# Side-chain swaps in a minibinder against DoxX

The target is DoxX from Bacillales, possibly a single domain of it: MKYLQSEFTPDLKEKINRTEEQLKAHLEKLVSEYNSVFTNKNLDFEAGIEIEGSDPFQPGYHSSISIGIADESNELLDIHIINIWECESYFLGLPISRNIPGSKIAGEFLDESFEDILMELNEYIEEQL

The starting binder, our first template: EDELERLVKRVEEVMARVDDPTVVRFLRLLLKKLMSSDDPEERERYEEALERKLRRVERELAQ

This is the structural model for those sequences.
Amino acid sequence: MKYLQSEFTPDLKEKINRTEEQLKAHLEKLVSEYNSVFTNKNLDFEAGIEIEGSDPFQPGYHSSISIGIADESNELLDIHIINIWECESYFLGLPISRNIPGSKIAGEFLDESFEDILMELNEYIEEQL
Amino acid sequence: EDELERLVKRVEEVMARVDDPTVVRFLRLLLKKLMSSDDPEERERYEEALERKLRRVERELAQ
């Protein structure tokens, strides 16, 4: 779901933060549920939230969750990533790393329901078992 | 095709400059998934994740 800078409201920021917290909490639950299952297979189950930046409405901010499977040598065998929110500056439709004259700030929000994300995560984990 | 070749070269250049093995293993896996995935939506997700990580690492290396 795309949002223009004119749509950067306190309610949108709260929704972004709430979504980040809900998914972070769910990943912690998944780690608790599945860690021993993967350890019994000599695999390391890695899951977490990644947040870059401190203000969701500043270009360069990004949040995502990931689930990864690593082997005994700490080599990543597979990974699944779901993006939550990204705020970037765009020039001629391309993301840029810094604000320049003529650039526009926009955001992109996760376009799936929380329940659909939970289903997606569970399906991914079951495929790895 | 030319765009994928440029992306691969960019990933290789960044991996050669980065000392953190966790970053290198992450970039390597993303590139592998991008090149081996048959699902267009998966390919797009991996490509976006890869480009996003490269921008972050390149920004850090420029400092």

All structures and outcomes here are computed by a structural model, so they are plausible but untested predictions.

## Helix 2 and the target strand around Ile79

Q: What happens when the binder takes Phe26 to His, Leu29 to Ala and Arg45 to Ile?

A: The mutant ranks lower. In the template, Phe26 rests on target Ile79 and Ile81, Leu29 lies along target Leu76 through Ile79, and Arg45 grazes target His80 and Ile81. Losing hydrophobic surface may hurt, but the mutant cannot be placed reliably enough to tell.

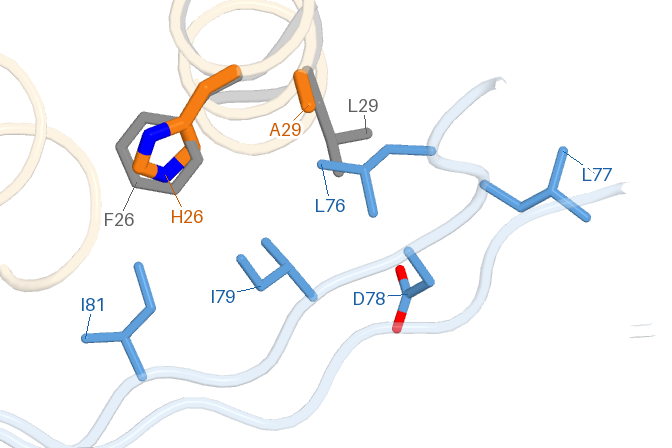
Phe26 to His and Leu29 to Ala, overlaid on the template's pose near target Leu76, Ile79 and Ile81, with old side chains gray, new ones orange and target residues blue. Here and below, any dashes link polar atoms that lie close in one sampled model; the text counts only contacts that most of the models share.

Q: How about Pro21 to Arg with Leu30 to Tyr?

A: This pair is predicted to bind worse. Binder Pro21 has no lasting contact, and Leu30 only brushes target Ile79 and Ile81. With no trustworthy pose for the mutant, the cause stays open.

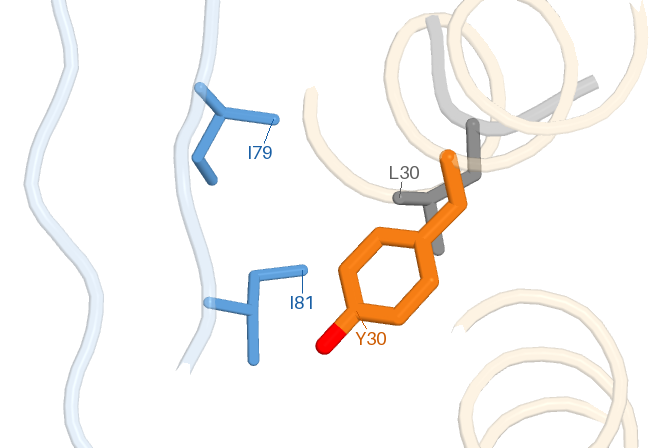
Leu30 to Tyr beside target Ile79 and Ile81.

Q: What do Leu29 to Ala and Leu34 to Ala do together?

A: The mutant ranks far higher and becomes the template. Ala29 still touches target Leu76 and Ile79, while position 34 stays out of contact. Binder Leu30 now rests on target Ile79, and Lys32 and Lys33 gain hydrogen bonds to the target backbone at Leu77 and Ile79, though some other contacts lapse. A smaller residue 29 may let the helix settle against the strand, but neither swap is tested alone.

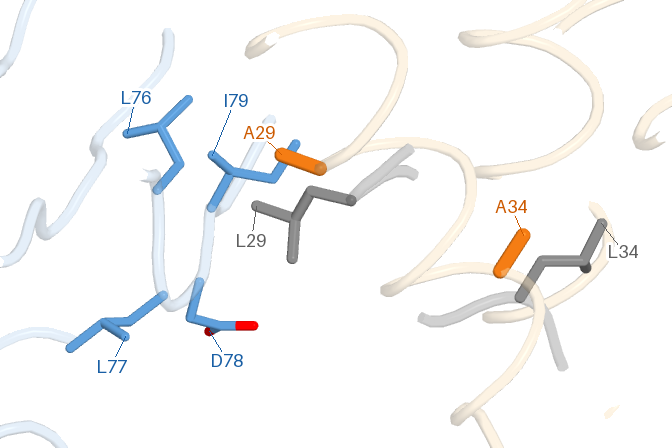
Leu29 to Ala and Leu34 to Ala, with target Leu76 through Ile79.

Q: How does Leu30 to Tyr fare alongside Lys53 to Arg?

A: It ranks far lower. Arg53 keeps the salt bridge to target Glu50, and Tyr30 reaches target Ile81 as well as Ile79, while binder Arg55 loses its bridge to target Glu88. The bulky ring may shift how the helices sit.

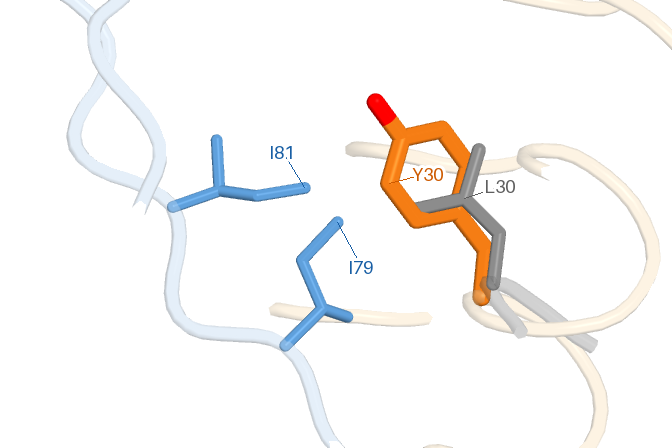
Leu30 to Tyr against target Ile79 and Ile81.

Q: What follows from Lys32 to Arg, Lys33 to Glu and Ala49 to Ile?

A: Predicted binding is far worse, and the pose changes. Both lysines had bonded to the target backbone, with Lys33 also pairing with target Asp78. Now Ile49 covers that stretch, Arg32 meets target His62 and Glu86, and Glu33 lands near the like charge of target Glu50. Charge reversal beside Asp78 could contribute to the move.

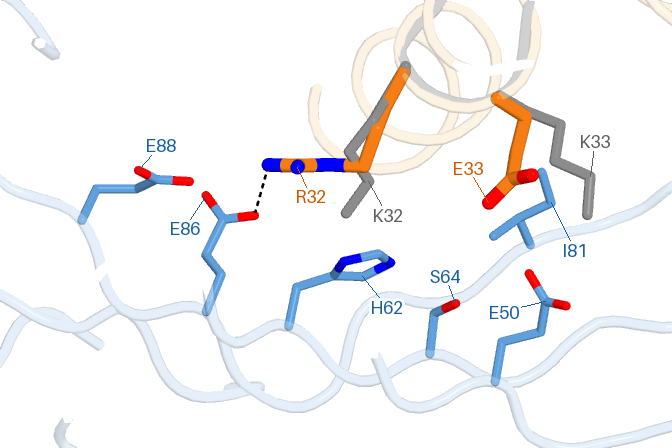
Lys33 to Glu and Lys32 to Arg near target Glu50, His62, Ile81 and Glu86, with the old binder overlaid on the new pose.

Q: And Phe26 to Val with Lys33 to Trp?

A: This mutant ranks far lower and has no dependable pose. Phe26 makes only glancing contacts in the template, whereas Lys33 holds target Asp78 and the Ile79 backbone. Tryptophan cannot form that salt bridge, which may be part of the cost.

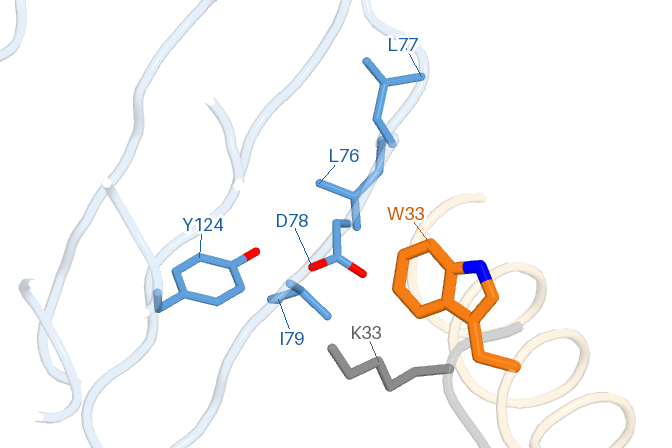
Lys33 to Trp near target Asp78, Ile79 and Tyr124.

## Helix 3, from target Ile81 to Glu50

Q: What comes of Arg45 to Lys and Tyr46 to Thr?

A: The design is predicted to bind worse. Tyr46 had leaned on target Ile81 and hydrogen bonded to its backbone, while Arg45 only skimmed the target. Neither replacement keeps a steady contact, and threonine is probably too short to span the gap.

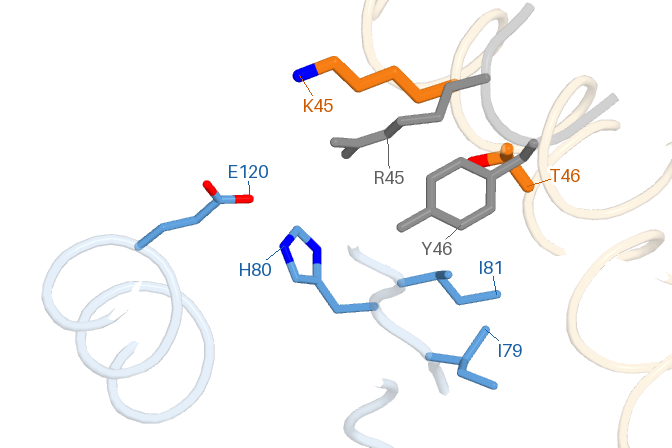
Arg45 to Lys and Tyr46 to Thr near target Ile79, His80, Ile81 and Glu120.

Q: Where do Leu30 to Gly, Arg45 to Leu and Arg56 to Ala leave the design?

A: It ranks far lower, with no reliable placement. The swaps remove side chains that met target Ile79 (Leu30) and paired with target Glu50 and Glu52 (Arg56). Glycine also tends to loosen helices, so several causes are plausible.

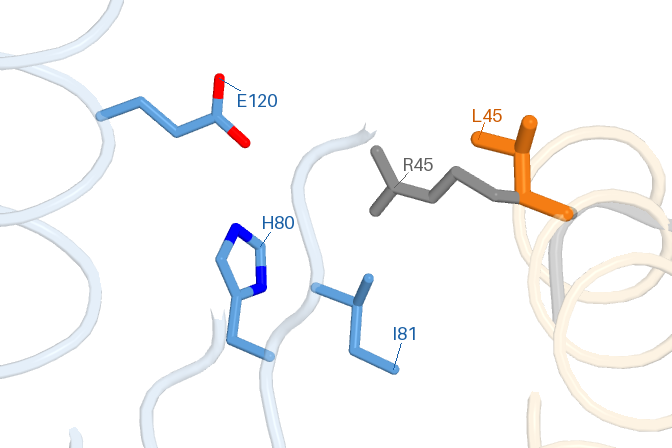
Arg45 to Leu, overlaid on the template's pose near target His80, Ile81 and Glu120.

Q: What about Leu31 to Val, Glu51 to Asp and Lys53 to Arg?

A: The mutant is predicted to bind better, and all three swaps enter the template. Positions 31 and 51 make no steady contact, and Arg53 pairs with target Glu50 just as lysine did. Binder Lys33 gains packing against target Ile79, but the contacts do little to explain the improvement.

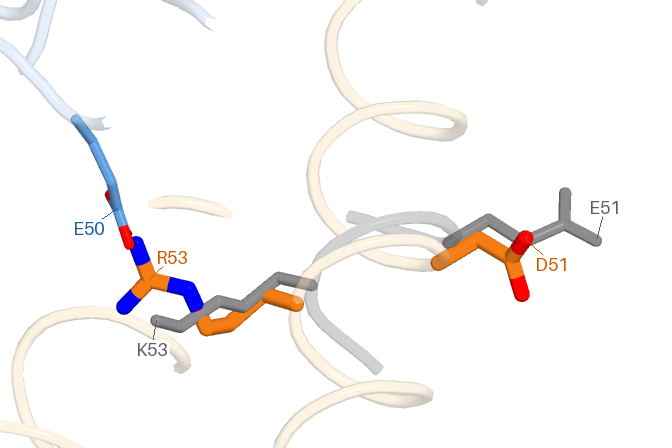
Lys53 to Arg and Glu51 to Asp, with target Glu50.

## Helix 2 along the target's loop and strand

Q: How do Arg28 to Asn and Lys33 to Val play out?

A: They rank far lower. Asn28 gives up the salt bridge to target Glu75. Val33 still touches target Asp78 and Ile79, but without lysine's salt bridge or backbone bond, and binder Ala29 and Leu30 lose their hold on Ile79. Packing alone seems a poor substitute for these polar links.

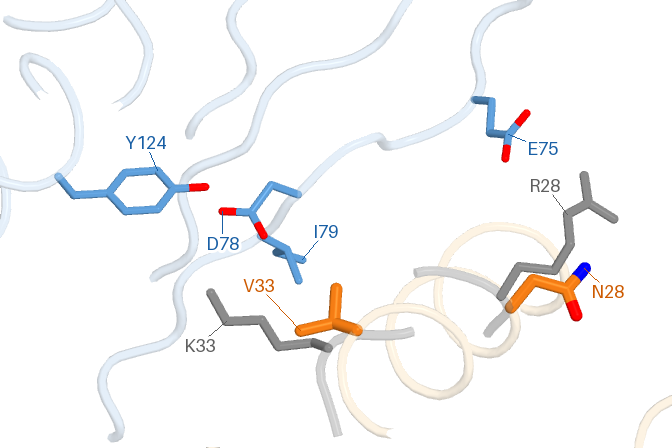
Lys33 to Val and Arg28 to Asn near target Glu75, Asp78 and Ile79.

Q: What is the effect of Phe26 to His, Leu27 to Ile and Arg45 to Ile?

A: The model predicts far worse binding and finds no convincing pose. In this template Arg45 hydrogen bonds to the backbone of target Ile81, which an isoleucine side chain cannot do. Phe26 touches the target lightly and Leu27 has no steady contact, so any role they play may be in the binder's fold.

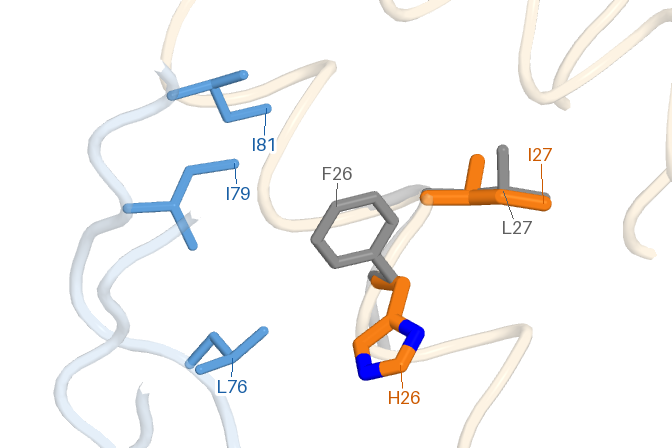
Phe26 to His and Leu27 to Ile, overlaid on the template's pose near target Leu76, Ile79 and Ile81.

Q: What if Phe26 to His comes with Leu30 to Tyr?

A: The pair ranks far lower. His26 remains a glancing contact, and Tyr30 spreads across target Ile79 and Ile81. Binder Ala29 and Lys33 stop packing against Ile79, suggesting that the ring crowds its neighbors off the strand.

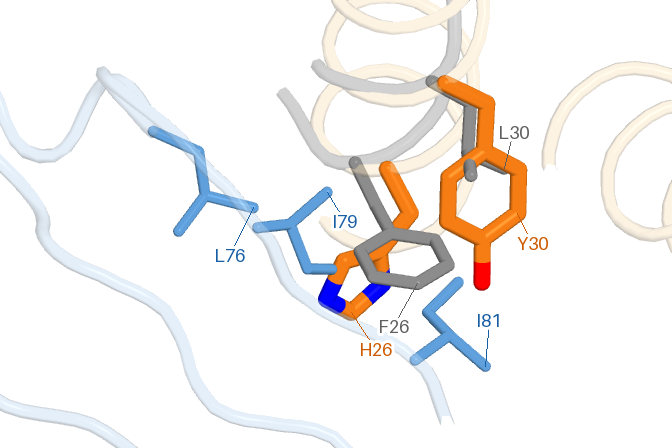
Leu30 to Tyr and Phe26 to His beside target Leu76, Ile79 and Ile81.

## The target's acidic patch at Glu50

Q: How does the design respond to Met15 to Ile, Arg53 to Glu and Arg56 to Lys?

A: It ranks about the same, so the template stays. Position 15 makes no steady contact. Glu53 turns a salt bridge with target Glu50 into a meeting of like charges, while Lys56 keeps its own bridge there, perhaps cushioning the change. Binder Arg25 and Arg28 also lose polar links to target Asn74 and Glu75, so the contacts do not explain the tie.

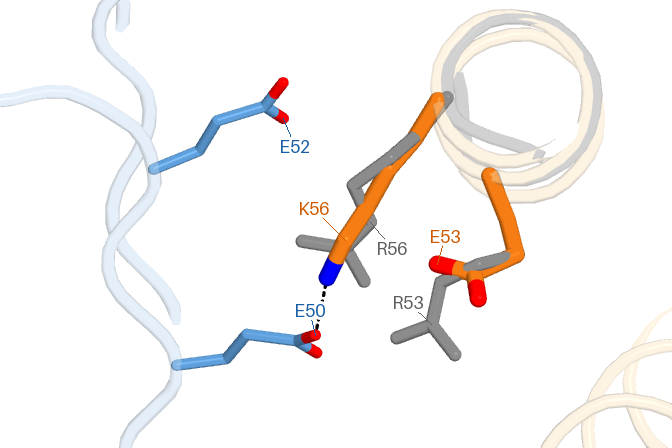
Arg56 to Lys and Arg53 to Glu near target Glu50 and Glu52.

## Both helices around target Ile79 and Ile81

Q: What do Phe26 to Tyr, Arg45 to Ser and Tyr46 to Gln bring?

A: Far worse predicted binding. Tyr26 gains a hydrogen bond to target Ser66 and sits against target Leu76 and Ile79. However, Ser45 and Gln46 both let go of the target's Ile81 backbone, a loss that may outweigh the gain.

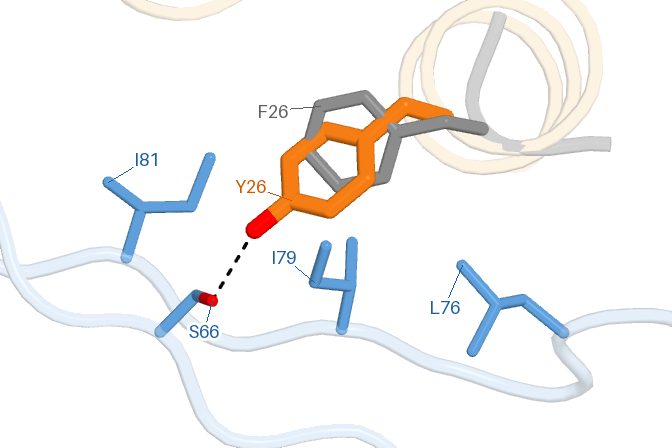
Phe26 to Tyr among target Ser66, Leu76, Ile79 and Ile81.

Q: And Tyr46 to Arg with Arg59 to Val?

A: The mutant ranks far lower, and its position on the target is uncertain. It lacks the ring that rested on target Ile81 and the charge that paired with target Glu52. Either loss could matter.

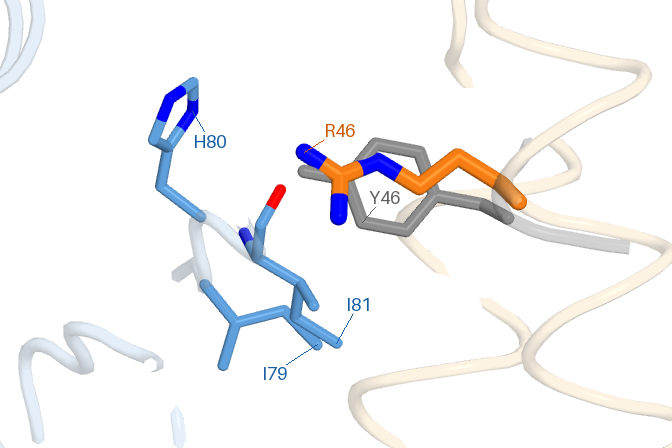
Tyr46 to Arg, overlaid on the template's pose near target Ile79, His80 and Ile81.

Q: How do Pro21 to Arg and Leu30 to Tyr fare on the current template?

A: They are predicted to bind far worse. Arg21, like proline, finds no steady partner. Tyr30 adds contact with target Ile81 while binder Lys33 loses its packing on target Ile79, again consistent with too much bulk at position 30.

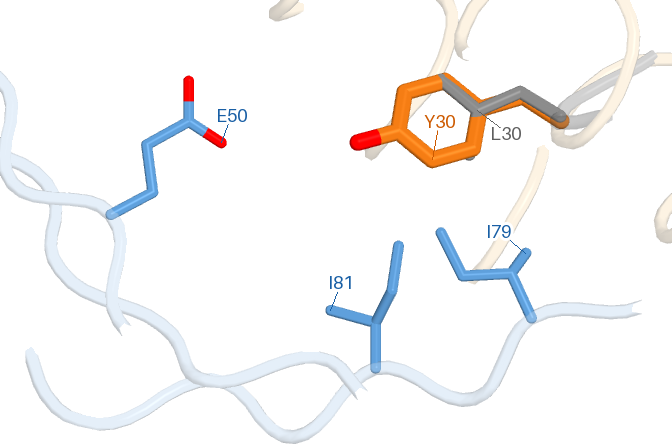
Leu30 to Tyr with target Glu50, Ile79 and Ile81.

Q: What happens with Phe26 to Lys, Ala29 to His and Arg45 to Ile?

A: The design ranks far lower, with no credible pose. Histidine may be too large where Ala29 meets target Leu76 and Ile79, Lys26 would put a charge near hydrophobic residues, and Ile45 cannot keep the bond to the target's Ile81 backbone.

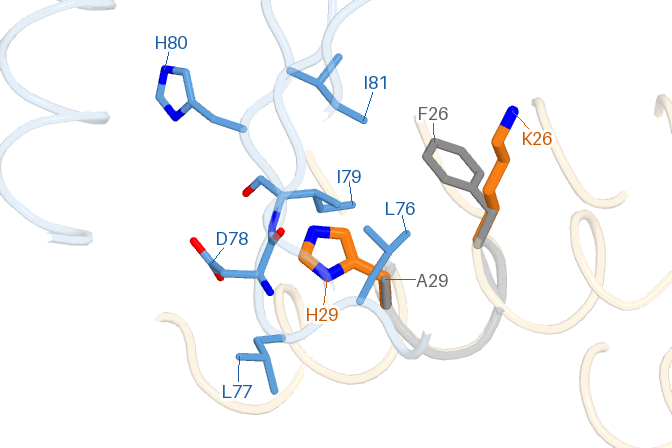
Ala29 to His and Phe26 to Lys, overlaid on the template's pose along target Leu76 through Ile81.

## The whole interface

The best design carries Leu29 to Ala, Leu31 to Val, Leu34 to Ala, Glu51 to Asp and Lys53 to Arg. It ranks far higher than the start, and its interface is modelled with confidence.

Its sequence: EDELERLVKRVEEVMARVDDPTVVRFLRALVKKAMSSDDPEERERYEEALDRRLRRVERELAQ

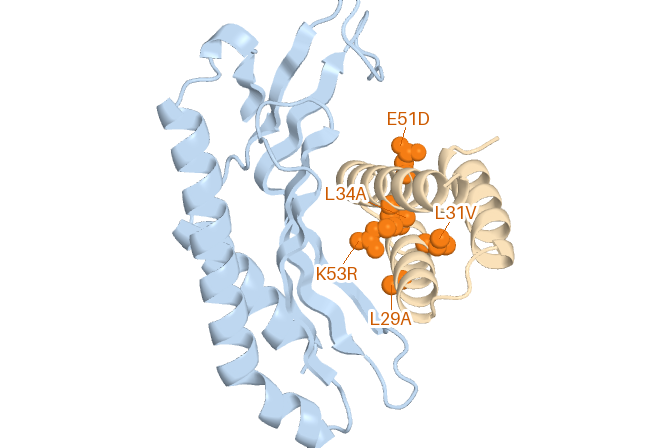
The final complex, with the target pale blue, the binder pale orange and side chains that differ from the start as orange spheres.

The predictions favor a close fit along target Leu76 through Ile81. On helix 2, that means a small Ala29, a medium-sized hydrophobic Leu30, and lysines at 32 and 33 that reach the target backbone, with Lys33 also pairing with target Asp78. On helix 3, Arg45 and Tyr46 supply long hydrogen-bonding side chains for the backbone of target Ile81.

Around this core, binder arginines at 25, 28, 52, 53, 56 and 59 meet target glutamates, although one mutant absorbs a charge reversal at 53.

The predictions disfavor tyrosine at 30 and the tested replacements of Phe26, Lys33 and Tyr46, though each comes with other swaps and cannot be blamed alone. Above all, they favor keeping the snug fit and backbone hydrogen bonds along the target strand over adding bulk for extra contact.